The target is the probable septum site-determining protein MinC from Alphaproteobacteria: MFRAVSLAPQAPAAEWLVLLDGALKRDPTLFDDKAVILDVAGLKPSASELESLIAELSTRRLRLLGIEGADSALPPTLPPRLVGGRPQGETLEAPAGPEEKPGVSSLTIEGSVRSGQSIVHPEGDVTVMGSVSSGAEILAGGSIHVYGALRGRAIAGAAKNPRARIYCRKFEPELLGIDRLVRTAEDMGTHLRGQAVQIWSDGGAIKIAALG

The starting binder is a nanobody of 125 residues: QVQLQESGGGLVQAGGSLRLSCAASGRTSGIIATGWYRQAPGKEREFVATIIIGGITKYADSVKGRFTISRDNAKNTVYLQMNSLKPEDTAVYYCAASTRFYGRSYLDPEDYDYWGQGTQVTVSS

The site spans strands of the target that carry hydrophobic L139, I155 and V182 alongside charged E137 and R153, together with neighboring loops and an acidic helical stretch at E186 and D187. In the starting binder's CDR1, R27 pairs with target D187 and rests against E186, S29 hydrogen-bonds to target E186, and the I31 backbone bonds to target R153. In CDR2, I53 lies on target E137, R153 and I155, while the G54 backbone and framework R71 both engage target E137. In CDR3, F101 covers target L139, I155, D179 and V182.

Numbering runs sequentially along each chain, not by an antibody scheme. All structures and binding effects here are model predictions, so experiments might show something different. Each step makes one mutation in the current lead, the best binder so far.

The predicted effect of D111W on binding is strongly unfavorable. Binder D111, in CDR3, has no stable contact with the target, yet with tryptophan there the complex cannot be placed with confidence. The contacts do not explain this, though a bulky ring replacing a small acid may disturb the loop. The starting design remains the current lead.

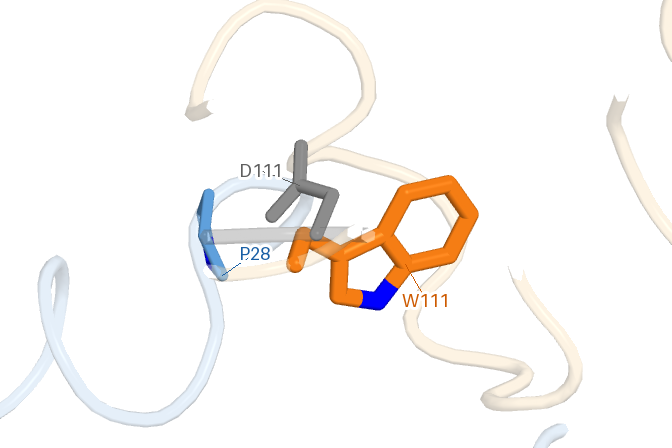
D111W is overlaid on the earlier pose near target P28, with the old side chain gray, the new one orange and target residues blue, as in all close-ups. Only one of the repeated predictions is pictured each time, with dashes for its possible hydrogen bonds; the description keeps to bonds found in a majority of the models.

The computed affinity conferred by I53F far exceeds that of the current lead. In CDR2, isoleucine reaches target E137, R153 and I155. Phenylalanine keeps these and adds target I138, L139 and A154. The broad, flat ring probably covers the strands more completely and buries more nonpolar surface. I53F is carried forward.

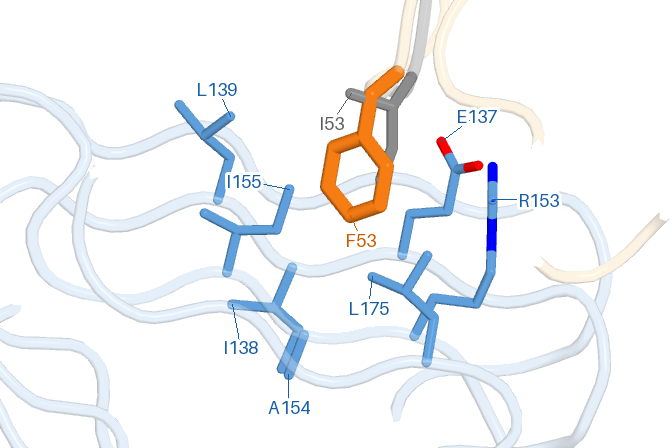
I53F is shown in the new pose with target E137, I138, L139, R153, A154 and I155.

With G30N, predicted binding drops sharply. Binder G30, in CDR1, only grazes target R153, L175 and T184. Asparagine gains a hydrogen bond to target T184, but the binder shifts and its F101 loses a contact that the current lead makes with target A158. Making room for the side chain seems to cost more than the bond returns, so glycine stays.

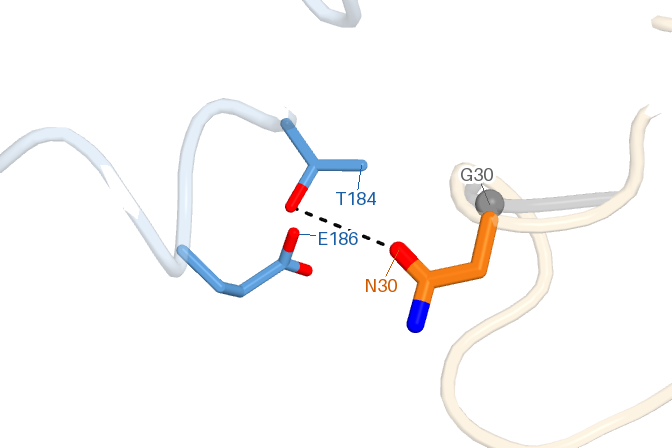
G30N is shown in the new pose with target T184 and E186.

Given F53Y, the variant is expected to fall short of the current lead in binding. Tyrosine covers nearly the same surface as phenylalanine and adds hydrogen bonding to the target backbone at I138, R153, A154 and I155. A close approach of like charges, binder R71 and target R153, also disappears. Both changes look helpful, so the contacts leave the result unexplained. One possibility is that stripping water from the hydroxyl costs more than its new bonds repay. F53 is kept.

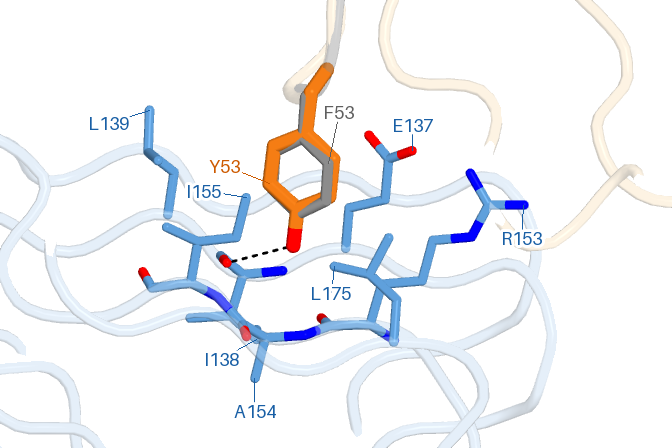
F53Y is shown among target E137, I138, L139, R153, A154 and I155.

For F53W, the modelled effect on binding is severely unfavorable. Where phenylalanine spreads across the target strands around L139 and I155, tryptophan yields no reliable binding arrangement. Its double ring is probably too large for this spot, and the current lead is unchanged.

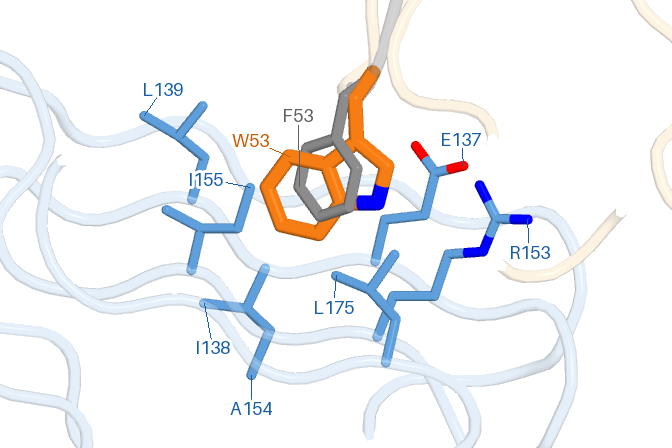
F53W is shown against the target strands, including E137, L139, R153, I155 and L175.

Y102H confers a predicted affinity above that of the current lead. Neither tyrosine nor histidine at this CDR3 position holds a lasting contact with the target. The visible change is in CDR1, where binder R27 gains a hydrogen bond to target T184. The benefit may be indirect, through loop shape or how the binder sits, but the contacts do not establish a cause. Y102H joins I53F in the current lead.

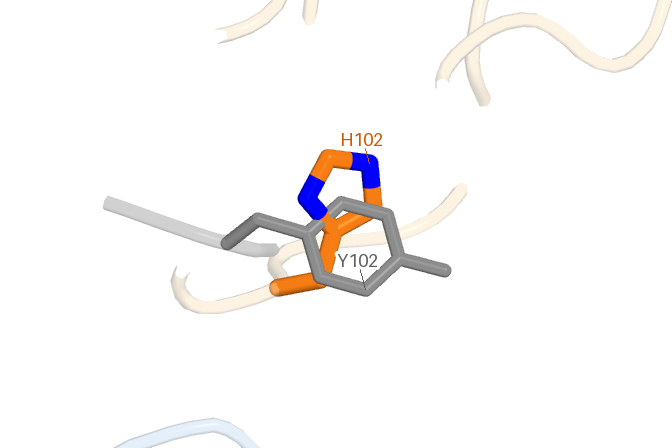
Y102H is shown with no target residue close enough to be drawn.

What happens to modelled binding with G54H is that it falls steeply. Binder G54 follows F53 in CDR2 and bonds through its backbone to target E137. With histidine, no dependable complex emerges. Glycine permits backbone angles and close approaches that other residues resist, and either could matter here. The mutation is dropped.

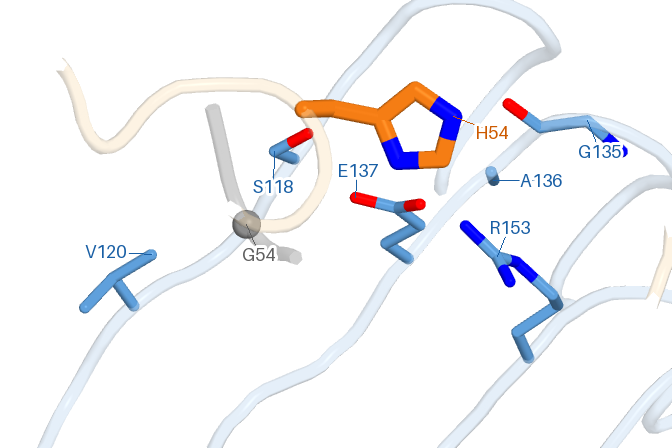
G54H is overlaid on the earlier pose near target S118, V120, G135, A136, E137 and R153.

Given R27K, the variant is expected to bind about as well as the current lead. In CDR1, arginine hydrogen-bonds to target T184 and forms a salt bridge with D187, whereas lysine merely brushes target D187. Losing these bonds costs little, perhaps because water competes for such polar partners. With no clear gain, R27 stays.

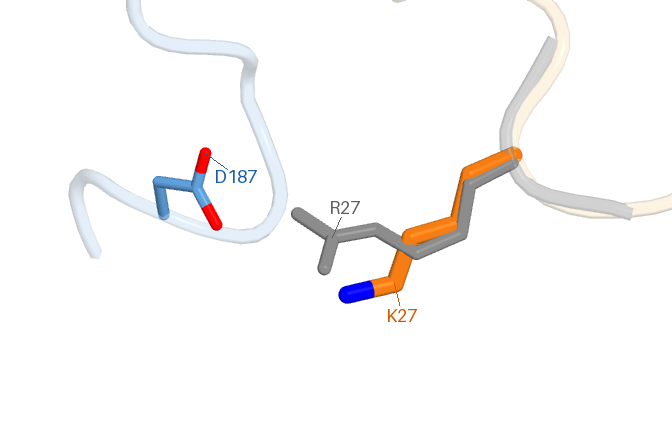
R27K is shown in the new pose beside target D187.

The computed effect of I52A on binding is essentially null. Although this CDR2 position adjoins binder F53, neither isoleucine nor alanine keeps a contact with the target, which probably explains why trimming it matters so little. The current lead retains I52.

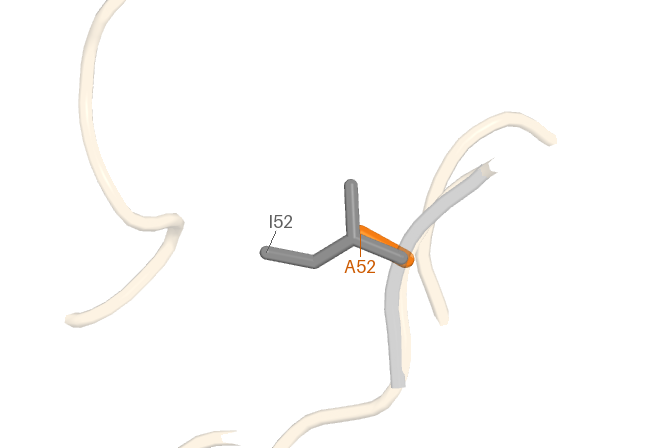
I52A is shown without target residues, as none lies near enough.

The predicted affinity with F101W roughly equals that of the current lead. In CDR3, phenylalanine lies against target L139, I155, A158 and D179. Tryptophan keeps target L139 and I155, trades A158 for R180 and V182, and hydrogen-bonds to the D179 backbone. Meanwhile, binder R27 loses its bond to target T184. This patch appears to have room for a larger ring, with gains and losses cancelling. F101 stays.

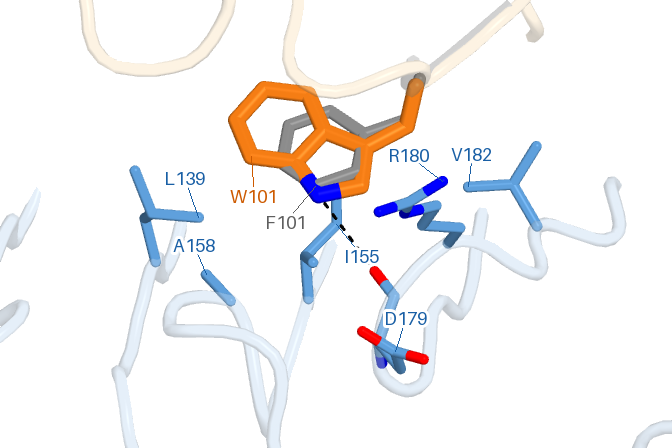
F101W is shown with target L139, I155, A158, D179, R180 and V182.

With S29K, predicted binding goes up. In the current lead, this CDR1 serine bonds through its backbone to target R153. Lysine preserves that bond and also lies along target E174, forming a salt bridge with it. A long, positive side chain plausibly reaches an acidic loop residue that serine cannot. S29K is carried forward with I53F and Y102H.

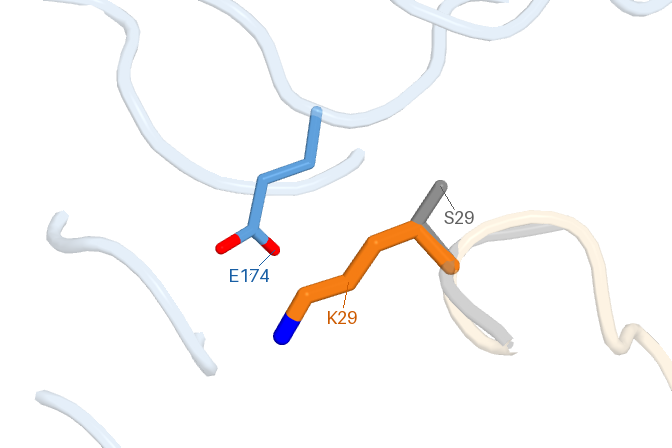
S29K is shown in the new pose beside target E174.

Given G54N, the variant is expected to bind far more weakly than the current lead. The glycine backbone bonds to target E137, while the asparagine variant has no trustworthy placement on the target. Asparagine is smaller than histidine and often substitutes for glycine in turns, so the similar result suggests there is little room for a side chain. G54 is kept.

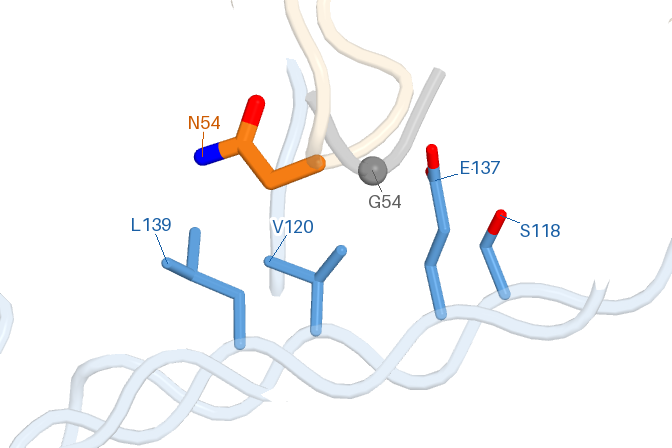
G54N is overlaid on the earlier pose near target S118, V120, E137 and L139.

R27K, now made alongside K29, again has about no effect on predicted binding. Here arginine bonds to target T184 and forms salt bridges with E186 and D187. Lysine still rests on target E186 and pairs with D187, but gives up the other bonds. Either positive residue seems adequate beside this acidic helix, and the current lead keeps arginine.

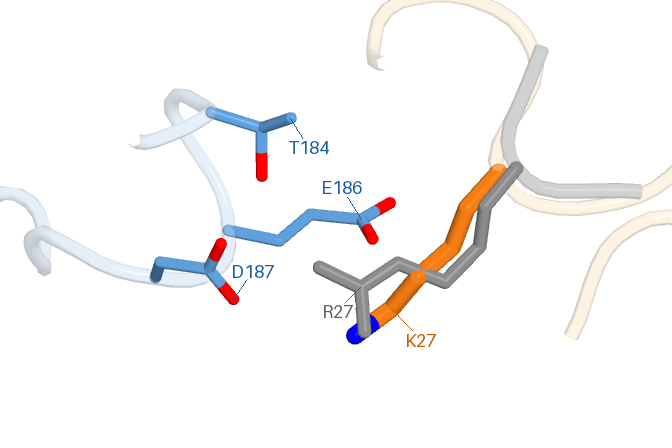
R27K is shown with target T184, E186 and D187.

The modelled affinity conferred by I31W trails that of the current lead by a wide margin. The backbone bond from this CDR1 position to target R153 is lost, and tryptophan only skims target R153 and L175. The binder moves, breaking the links from its R27 to target T184 and D187 and from its K29 to target E174. New bonds from binder T28 to target E186 and binder N73 to target G135 apparently cannot compensate. The bulky ring probably displaces the loop, so I31 stays.

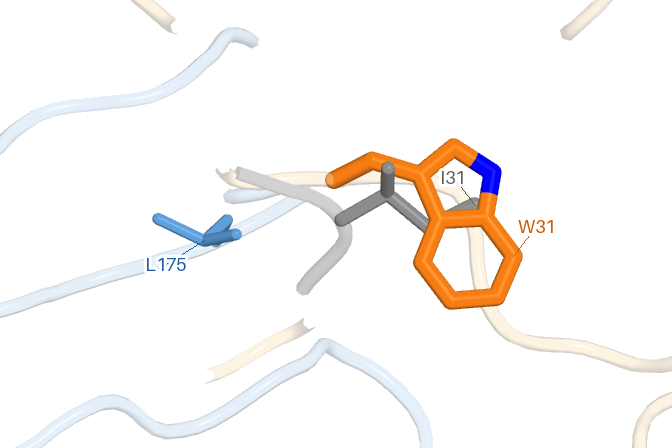
I31W is shown in the new pose beside target L175.

With F53I, which restores the starting residue, computed binding goes down. Isoleucine touches target E137, L139, R153 and I155 but lets go of I138 and A154. The binder also shifts, and its F101 loses target L139. This suggests that the ring at 53 both covers the strands and helps seat CDR3. F53 is retained.

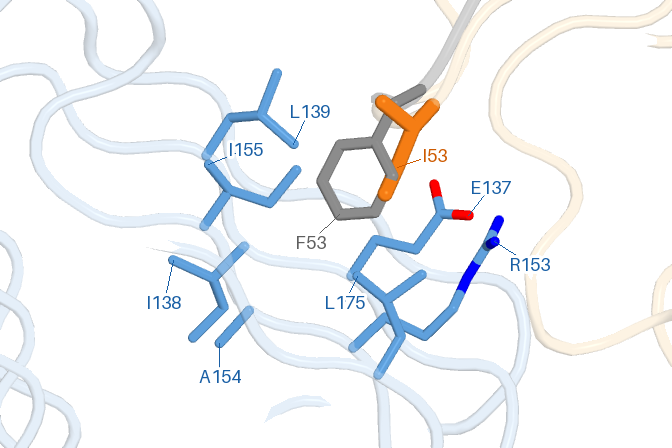
F53I is shown among target E137, I138, L139, R153, A154 and I155.

Given F101L, the variant is expected to fall far short of the current lead in binding. In CDR3, leucine keeps target I155 and D179 but exchanges L139 and A158 for R180 and V182. Binder R71 also loses a hydrogen bond to target S118. Both phenylalanine and tryptophan reach target L139, so a broad aromatic ring may be needed to span this patch. F101 is kept.

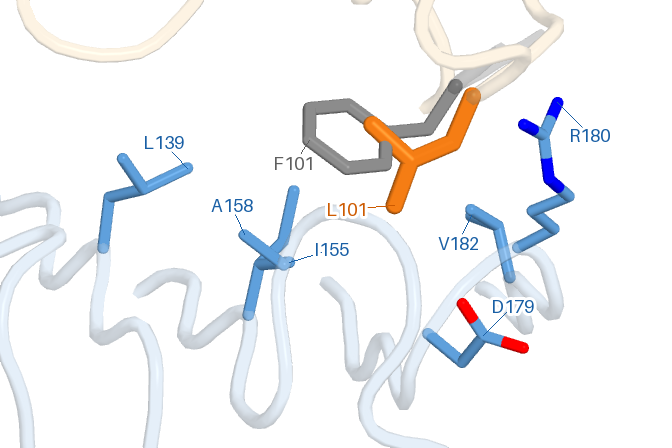
F101L is shown with target L139, I155, A158, D179, R180 and V182.

The predicted effect of G30Q on binding is unfavorable. Glutamine, like glycine, makes only glancing contact with target R153, L175 and T184, so the contacts offer no explanation. Taken with G30N, the result suggests that CDR1 benefits from glycine's small size or backbone freedom. The current lead keeps G30.

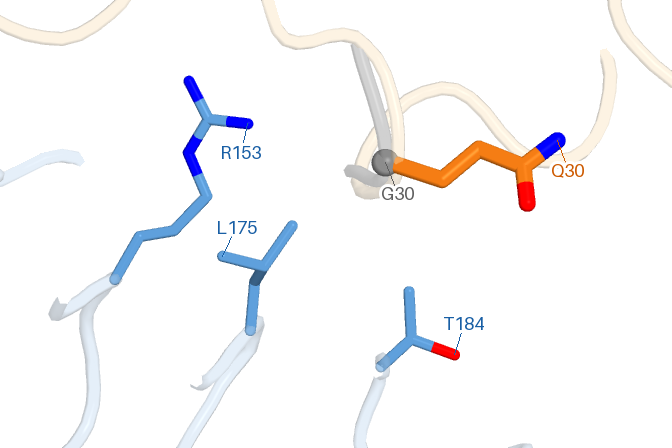
G30Q is shown near target R153, L175 and T184.

The best design overall carries S29K/I53F/Y102H: QVQLQESGGGLVQAGGSLRLSCAASGRTKGIIATGWYRQAPGKEREFVATIIFGGITKYADSVKGRFTISRDNAKNTVYLQMNSLKPEDTAVYYCAASTRFHGRSYLDPEDYDYWGQGTQVTVSS

It is predicted to bind far better than the starting nanobody, and its interface is modelled with confidence.

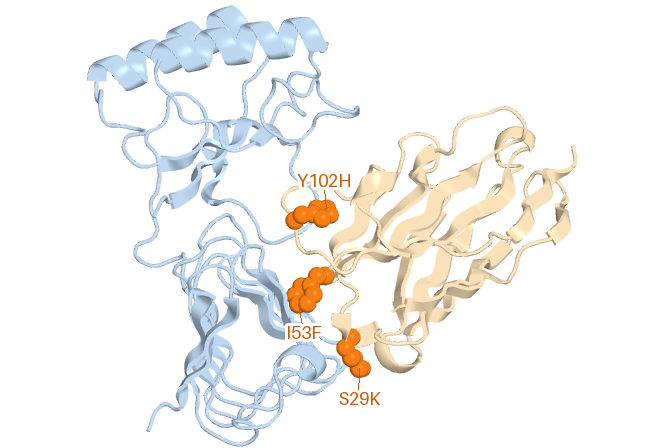
The whole final complex is shown with the target pale blue, the binder pale orange and the S29K/I53F/Y102H side chains as orange spheres.

Against this target, the predictions favor two aromatic side chains sharing the hydrophobic surface around target L139 and I155. Binder position 53 does best with phenylalanine, since isoleucine and tyrosine fare worse and tryptophan far worse. Binder position 101 accepts phenylalanine or tryptophan, but not leucine. Around this core, positive side chains suit the target's acids: lysine at binder position 29 for target E174, and arginine or lysine at 27 near target E186 and D187. Framework R71 pairs with target E137, although no step tests it. Histidine is favored over tyrosine at binder position 102, without a direct contact to explain why.

The predictions also favor leaving room where the binder's backbone bonds to target R153 and E137. That means keeping glycine at binder positions 30 and 54 and avoiding a bulky ring at 31. Tryptophan at binder position 111 is best avoided too, even though the aspartate there holds no lasting contact with the target. Extra hydrogen bonds alone are a poor guide here, as the modelled interface seems to depend more on side chains that fit without displacing the binder.